Scientist: The target is an ASCH domain-containing protein from Alphaproteobacteria: MDGSGNDWRSLESFAFGDSPDMADRLLGFVLSGAKTATCWSVRDGQQTEIGKRMVVNDGAGQPRAVIETVSLEQLRFNEVGWTFALAEGEGDECLEDWREGHRAYFTRNGGFAPDMMLWCERFRLVETLDAKTLGEGARR

The starting binder is an antibody Fv: VH: QITLKESGPTLVKPTQTLTLTCTVSGFSSKTNEFHWIRQPPGKALEWLGVIYPLGNTYYNAAFMSRLTITKDNSKNQVVLTMNNMDPVDTATYYCARFALLILSFKYWGQGTLVTVSS VL: DIQMTQSPSSLSASVGDRVTITCKASQDIGIRLAWYQQKPGKAPKLLIYDATTRFTGVPDRFSGSGYGTDFTFTISSLQPEDIATYFCQQSYSSVWTFGQGTKLEIK

Here is the predicted structure of the unmutated complex.
């Protein structure tokens, strides 16, 4: 094995969002440093734990980043505050923007309730893996 | 209070270059993606392109040879440049903000009509 | 590019009527469809996203349905202020594309 002891290839991987286009865009926010938090429904189970490292794939399934979980808590959807919403770094200008977007997301991904339980994760970017321009924009 | 406002010339001669500026207030051009969309009189909206927070762009292939979108985060401005204008490019031009998780254009400027004629 | 075909292109109805507009996608787009209202000289206004979900503040007389390639927009009881052009947008993938619109008028 040519591992230099830095073996991200053995890490569990995932992509953000529910489409290739969304995965590219959300990864871009992580790579810029704007996105340092994420959430998902407790129905989908605990996907991480503090100190766990994971690979973030782009929309084409290519590994682009390694993140490490730094905090993890459960909150009800209606208990999520602006500090967490801002850390998600997804371009929301106020808490209501965050709530509308996530209501839409959960509605199309298993159902939404205002009091649904969420896993709320904070993470840090550990390493970029050959970062690329996101999306197909720059034929130039 | 979130606003987008397009500004620039309303009359352009064929072959000239169009430059339109979208001035954004109530939120940051640094952290959002912004789109340009046009509507020829009586016709469907046509998506032109987007500039992402990192400054990378993606253009509709039909326009990409003459289209450039740039931004100046210090002025909260997004700029459309379109070369070699033709009468068929007569349209109302909008800047708009795409809301990623609802996959829709939530905020639109008022639009500016650009007429291309001799 | 995904083509969006609306019908009818124009429609005349009376206050209180049920109005139905359809939109057909050139490929399966799941639920990824939005509906907009555009009044003359104004920017479009989002009414419905994800095929069926009303945007905040949109009256419940506006509804959407459909999945895959065939989508329907309905106004359950037409009001005078609903006079506008209505159009769909596929939200499945960029390049984002729009229907040609349906112009709605009062008889």

With its heavy chain (HC) and light chain (LC) each numbered sequentially, how does it sit?

Colleague: The HC CDR3 loop lays leucines against the target's helices around Met22. Nearby, HC Glu33 pairs with target Arg25, LC Asp50 with target Arg108, and LC Arg32 with target Asp18. However plausible, all structures and binding effects here are computed, not measured.

Scientist: Taking that as the reference, would a mutant with HC isoleucine 102 to proline and LC arginine 32 to asparagine bind weaker or stronger?

Colleague: Much weaker, most likely. HC Ile102 only grazes the target, while LC Arg32 holds target Asp18 by a salt bridge and a backbone hydrogen bond. The mutant cannot be placed reliably. Losing that charge pair could be responsible, as could proline distorting CDR3.

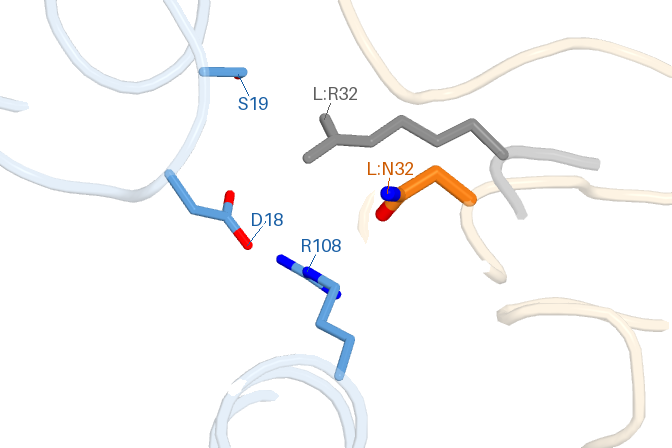
LC arginine 32 to asparagine, with the old side chain gray, the new one orange, and target Asp18, Ser19 and Arg108 blue. In every panel, a dashed line is a polar contact in that particular model; only those that persist from model to model count as bonds in the text.

Scientist: Help me understand how HC leucine 103 to lysine affects recognition.

Colleague: Predicted recognition suffers badly. This CDR3 leucine rests against target Met22. No dependable binding mode emerges for lysine, but a positive charge probably suits neither that greasy contact nor nearby target Arg108.

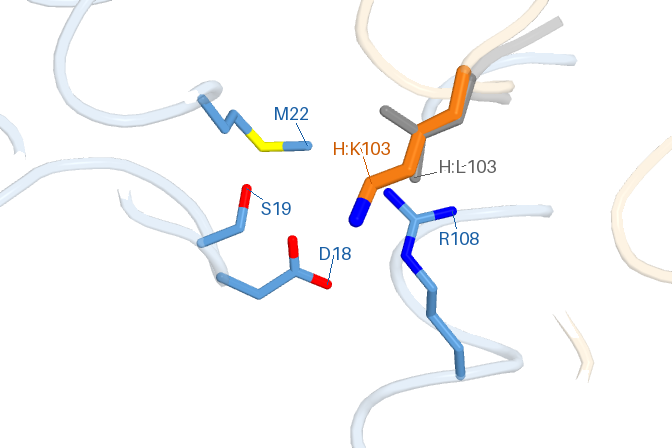
HC leucine 103 to lysine, with target Asp18, Met22 and Arg108.

Scientist: Is the mutant with HC leucine 101 to valine and LC tyrosine 49 to tryptophan the better binder?

Colleague: No, predicted far worse. HC Leu101 nestles against target Met22, Gly101 and His102, and framework LC Tyr49 covers target Ala104. The new contacts are uncertain. Valine may be too short, or tryptophan too bulky.

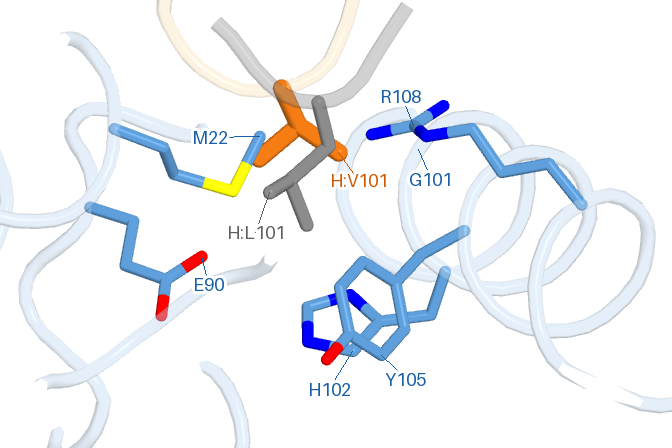
HC leucine 101 to valine, with target Met22, Gly101 and His102.

Scientist: Say what HC asparagine 32 to glutamine with LC aspartate 50 to arginine does to the interaction.

Colleague: It loosens the modelled interaction greatly, leaving no trustworthy structure. HC Asn32 merely brushes target Gly91 and Glu93, whereas LC Asp50, in CDR2, salt-bridges target Arg108. Setting arginine against arginine is the likelier problem, although the mutations are not separated.

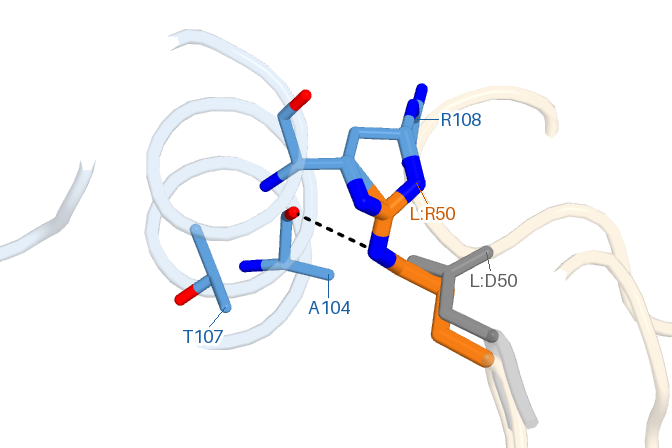
LC aspartate 50 to arginine, with target Ala104, Thr107 and Arg108.

Scientist: Claim: HC tyrosine 58 to serine with HC phenylalanine 98 to aspartate beats the reference. Agree or disagree?

Colleague: Disagree; it is predicted about equal, so the reference stays. In CDR2, serine gives up tyrosine's contact with target Glu136. In CDR3, aspartate replaces packing against target Arg25 with a salt bridge, while HC Tyr52 loses its hydrogen bond to that arginine. Gains and losses may cancel.

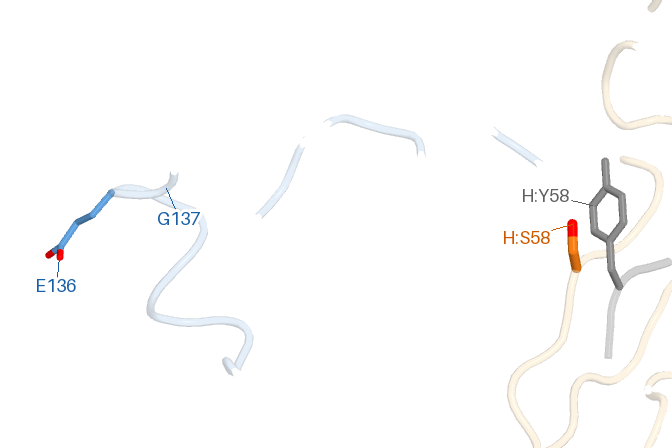
HC tyrosine 58 to serine, with target Glu136 and Gly137.

Scientist: Would HC isoleucine 102 to phenylalanine with HC lysine 106 to asparagine make binding weaker or stronger?

Colleague: Far weaker, most likely. Asparagine cannot keep lysine's salt bridge to target Asp97, and phenylalanine may crowd the target helix that isoleucine skims at Gly101 and Ala104. Without a reliable structure, either CDR3 mutation could be to blame.

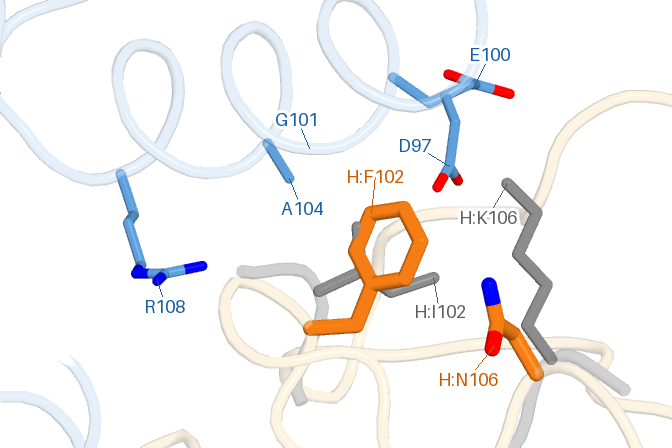
HC isoleucine 102 to phenylalanine and lysine 106 to asparagine, with target Asp97, Gly101 and Ala104.

Scientist: I wonder how HC phenylalanine 27 to isoleucine with HC leucine 101 to methionine affects recognition.

Colleague: Recognition is expected to suffer. The CDR1 phenylalanine lies against target Glu93, and the leucine fits beside target Met22. Where their replacements settle is unclear, but losing a flat ring or adding a more flexible chain could weaken the packing.

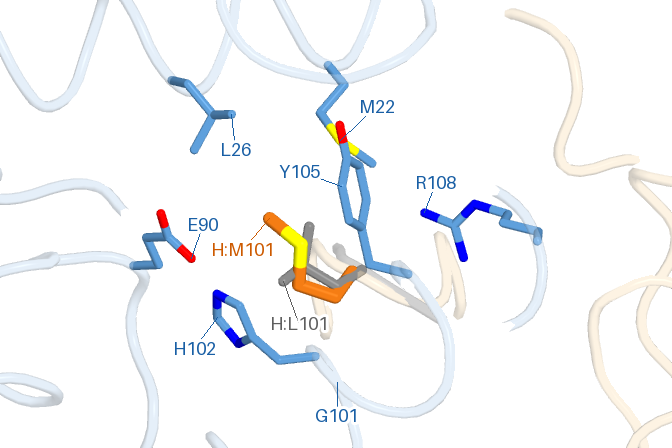
HC leucine 101 to methionine, with target Met22, His102 and Tyr105.

Scientist: Is the LC aspartate 50 to glutamate mutant the better binder?

Colleague: No, predicted far worse, with no convincing placement. The charge survives, so the salt bridge to target Arg108 probably also depends on aspartate's shorter reach.

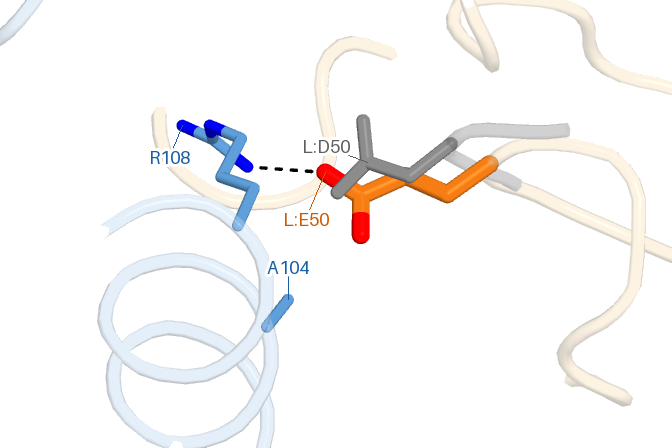
LC aspartate 50 to glutamate, with target Ala104 and Arg108.

Scientist: Say what HC leucine 100 to valine does to the interaction.

Colleague: It tightens the predicted interaction, and this mutant becomes the reference. Leucine touches target Met22, Arg25 and Leu26; valine keeps the latter two and trades Met22 for Phe29. HC Glu33 also gains packing against target Arg25. The compact, branched side chain seems to seat CDR3 better on this helix.

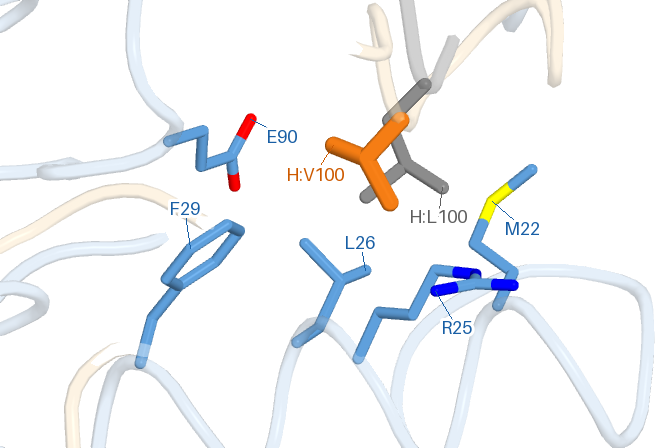
HC leucine 100 to valine, with target Met22, Arg25, Leu26 and Phe29.

Scientist: Claim: HC tyrosine 58 to asparagine with HC leucine 103 to lysine improves on this reference. Agree or disagree?

Colleague: Disagree; computed binding is far worse. Asparagine loses the tyrosine's packing, now against target Gly135 and Gly137. Lysine still touches target Met22 and salt-bridges Asp18, but approaches the positive Arg108, and LC Arg32 loses its bonds to target Asp18. A new salt bridge may thus displace an existing one, which fits lysine's poor showing alone.

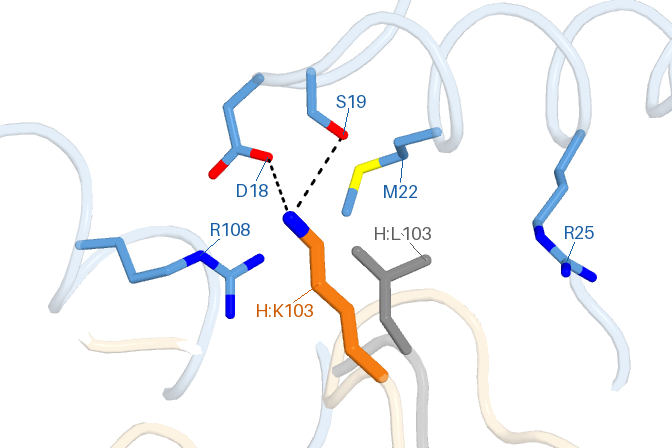
HC leucine 103 to lysine, with target Asp18, Met22, Arg25 and Arg108.

Scientist: Would HC proline 53 to valine with HC arginine 97 to threonine make binding weaker or stronger?

Colleague: Much stronger, most likely, so both join the reference. In CDR2, valine touches target Phe29 as proline does. At the base of CDR3, threonine surrenders arginine's bonds to target Gly91 and Glu93, and HC Tyr52 loses its hydrogen bond to target Arg25. However, HC Leu101 gains target Tyr105, and HC Ile102 settles onto target Gly101 and Ala104. Better loop packing may outweigh the lost polar contacts, though neither mutation can be credited alone.

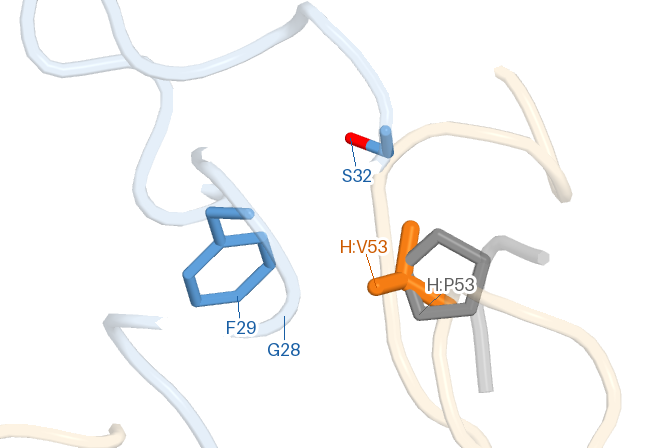
HC proline 53 to valine, with target Gly28, Phe29 and Ser32.

Scientist: How does HC asparagine 32 to arginine affect recognition?

Colleague: Modelled recognition suffers. Arginine keeps this CDR1 position's contact with target Gly91 and adds a hydrogen bond to its backbone, but brings positive charge near target Arg25. HC Val100 also leaves target Arg25, Leu26 and Phe29, probably costing more than the new bond repays.

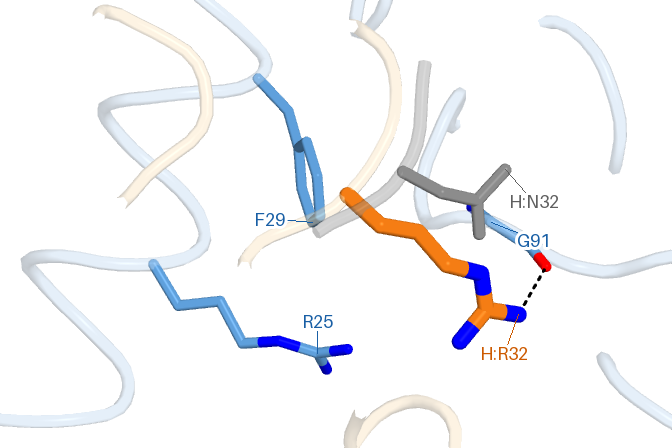
HC asparagine 32 to arginine, with target Arg25, Phe29 and Gly91.

Scientist: Is the mutant with HC leucine 101 to proline and HC leucine 103 to arginine the better binder?

Colleague: No, predicted far worse, and its position is unresolved. Both leucines touch target Met22, and the backbone of HC Leu101 hydrogen-bonds to target Arg108. Proline may bend the loop, while arginine, like lysine earlier, adds an apparently unwelcome charge.

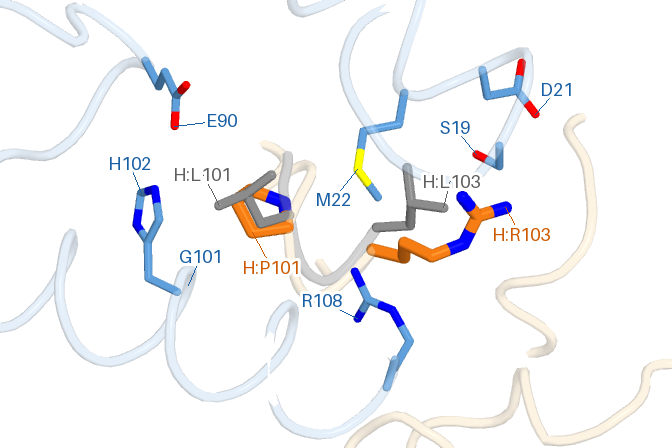
HC leucine 101 to proline and leucine 103 to arginine, overlaid on the reference's pose, with target Met22, His102 and Arg108.

Scientist: Say what HC phenylalanine 27 to tyrosine with HC asparagine 56 to aspartate does to the interaction.

Colleague: It loosens the computed interaction greatly. Tyrosine keeps target Glu93 and hydrogen-bonds to the Gly91 backbone. In CDR2, asparagine has no steady partner, and aspartate only skims the target's tail. CDR3 loses packing at target Tyr105, and HC Ile102 slips off Gly101 and Ala104 there, which may matter; the mutated residues' own contacts do not explain the drop.

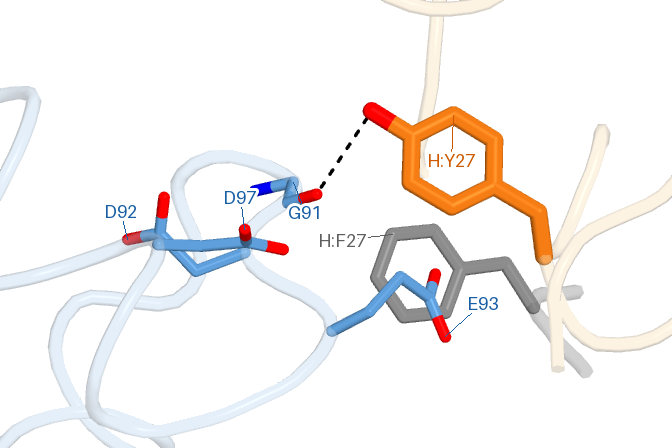
HC phenylalanine 27 to tyrosine, with target Gly91 and Glu93.

Scientist: Claim: HC leucine 101 to phenylalanine with HC tyrosine 107 to lysine beats the reference. Agree or disagree?

Colleague: Disagree; it is predicted to bind worse. Phenylalanine keeps leucine's contacts and adds target Leu26 and Glu90. Lysine salt-bridges target Glu93 but forfeits tyrosine's packing and its hydrogen bond to target Asp97. HC Phe27, Tyr52 and Ile102 also lose contacts, suggesting that one or both CDR3 mutations disturb the surrounding fit.

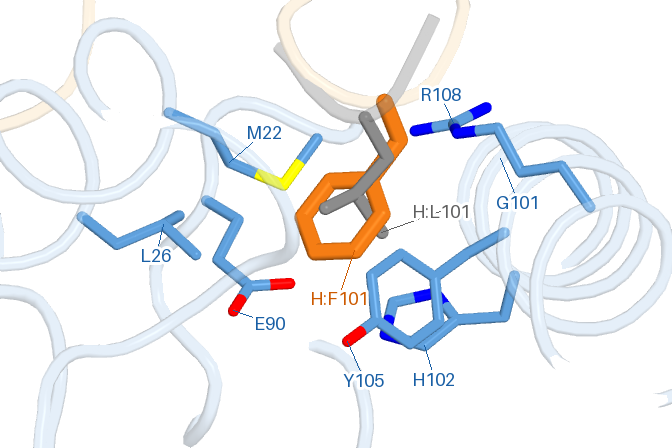
HC leucine 101 to phenylalanine, with target Met22, Leu26, Glu90 and Tyr105.

Scientist: Which design comes out best overall?

Colleague: The one combining HC proline 53 to valine, arginine 97 to threonine and leucine 100 to valine. It has a confidently modelled interface and is predicted to bind far better than the start: VH: QITLKESGPTLVKPTQTLTLTCTVSGFSSKTNEFHWIRQPPGKALEWLGVIYVLGNTYYNAAFMSRLTITKDNSKNQVVLTMNNMDPVDTATYYCATFAVLILSFKYWGQGTLVTVSS VL: DIQMTQSPSSLSASVGDRVTITCKASQDIGIRLAWYQQKPGKAPKLLIYDATTRFTGVPDRFSGSGYGTDFTFTISSLQPEDIATYFCQQSYSSVWTFGQGTKLEIK

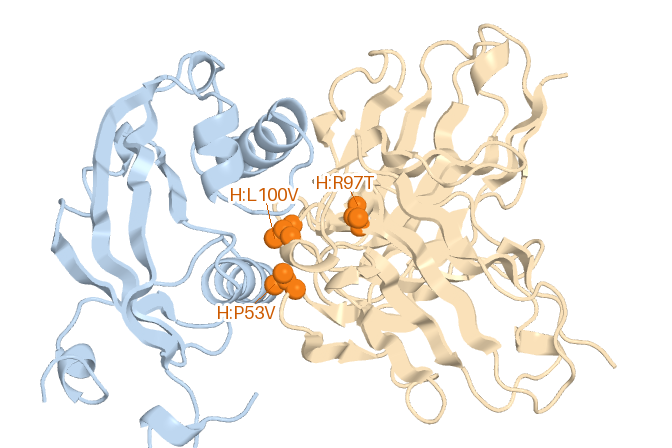
The final complex, with the target pale blue, the binder pale orange and the mutated side chains as orange spheres.

Scientist: So what does this target want from a binder?

Colleague: The predictions favor a closely fitted, aliphatic HC CDR3: Val100 against target Arg25, Leu26 and Phe29, Leu101 and Leu103 around target Met22, and Ile102 on target Gly101 and Ala104. HC Val53 and Thr97 are favored as a pair. Around that core, the favored design keeps HC Phe27 on target Glu93, HC Glu33 on target Arg25, HC Lys106 and Tyr107 on target Asp97, LC Arg32 on target Asp18, and the short acid LC Asp50 on target Arg108.

They argue against positive charge at HC 32 or 103 and against lengthening LC Asp50. Every mutant replacing HC Leu101 also fares worse, though always alongside another mutation. Finally, they disfavor adding a hydrogen bond or salt bridge at the expense of CDR3 packing or an established charge pair.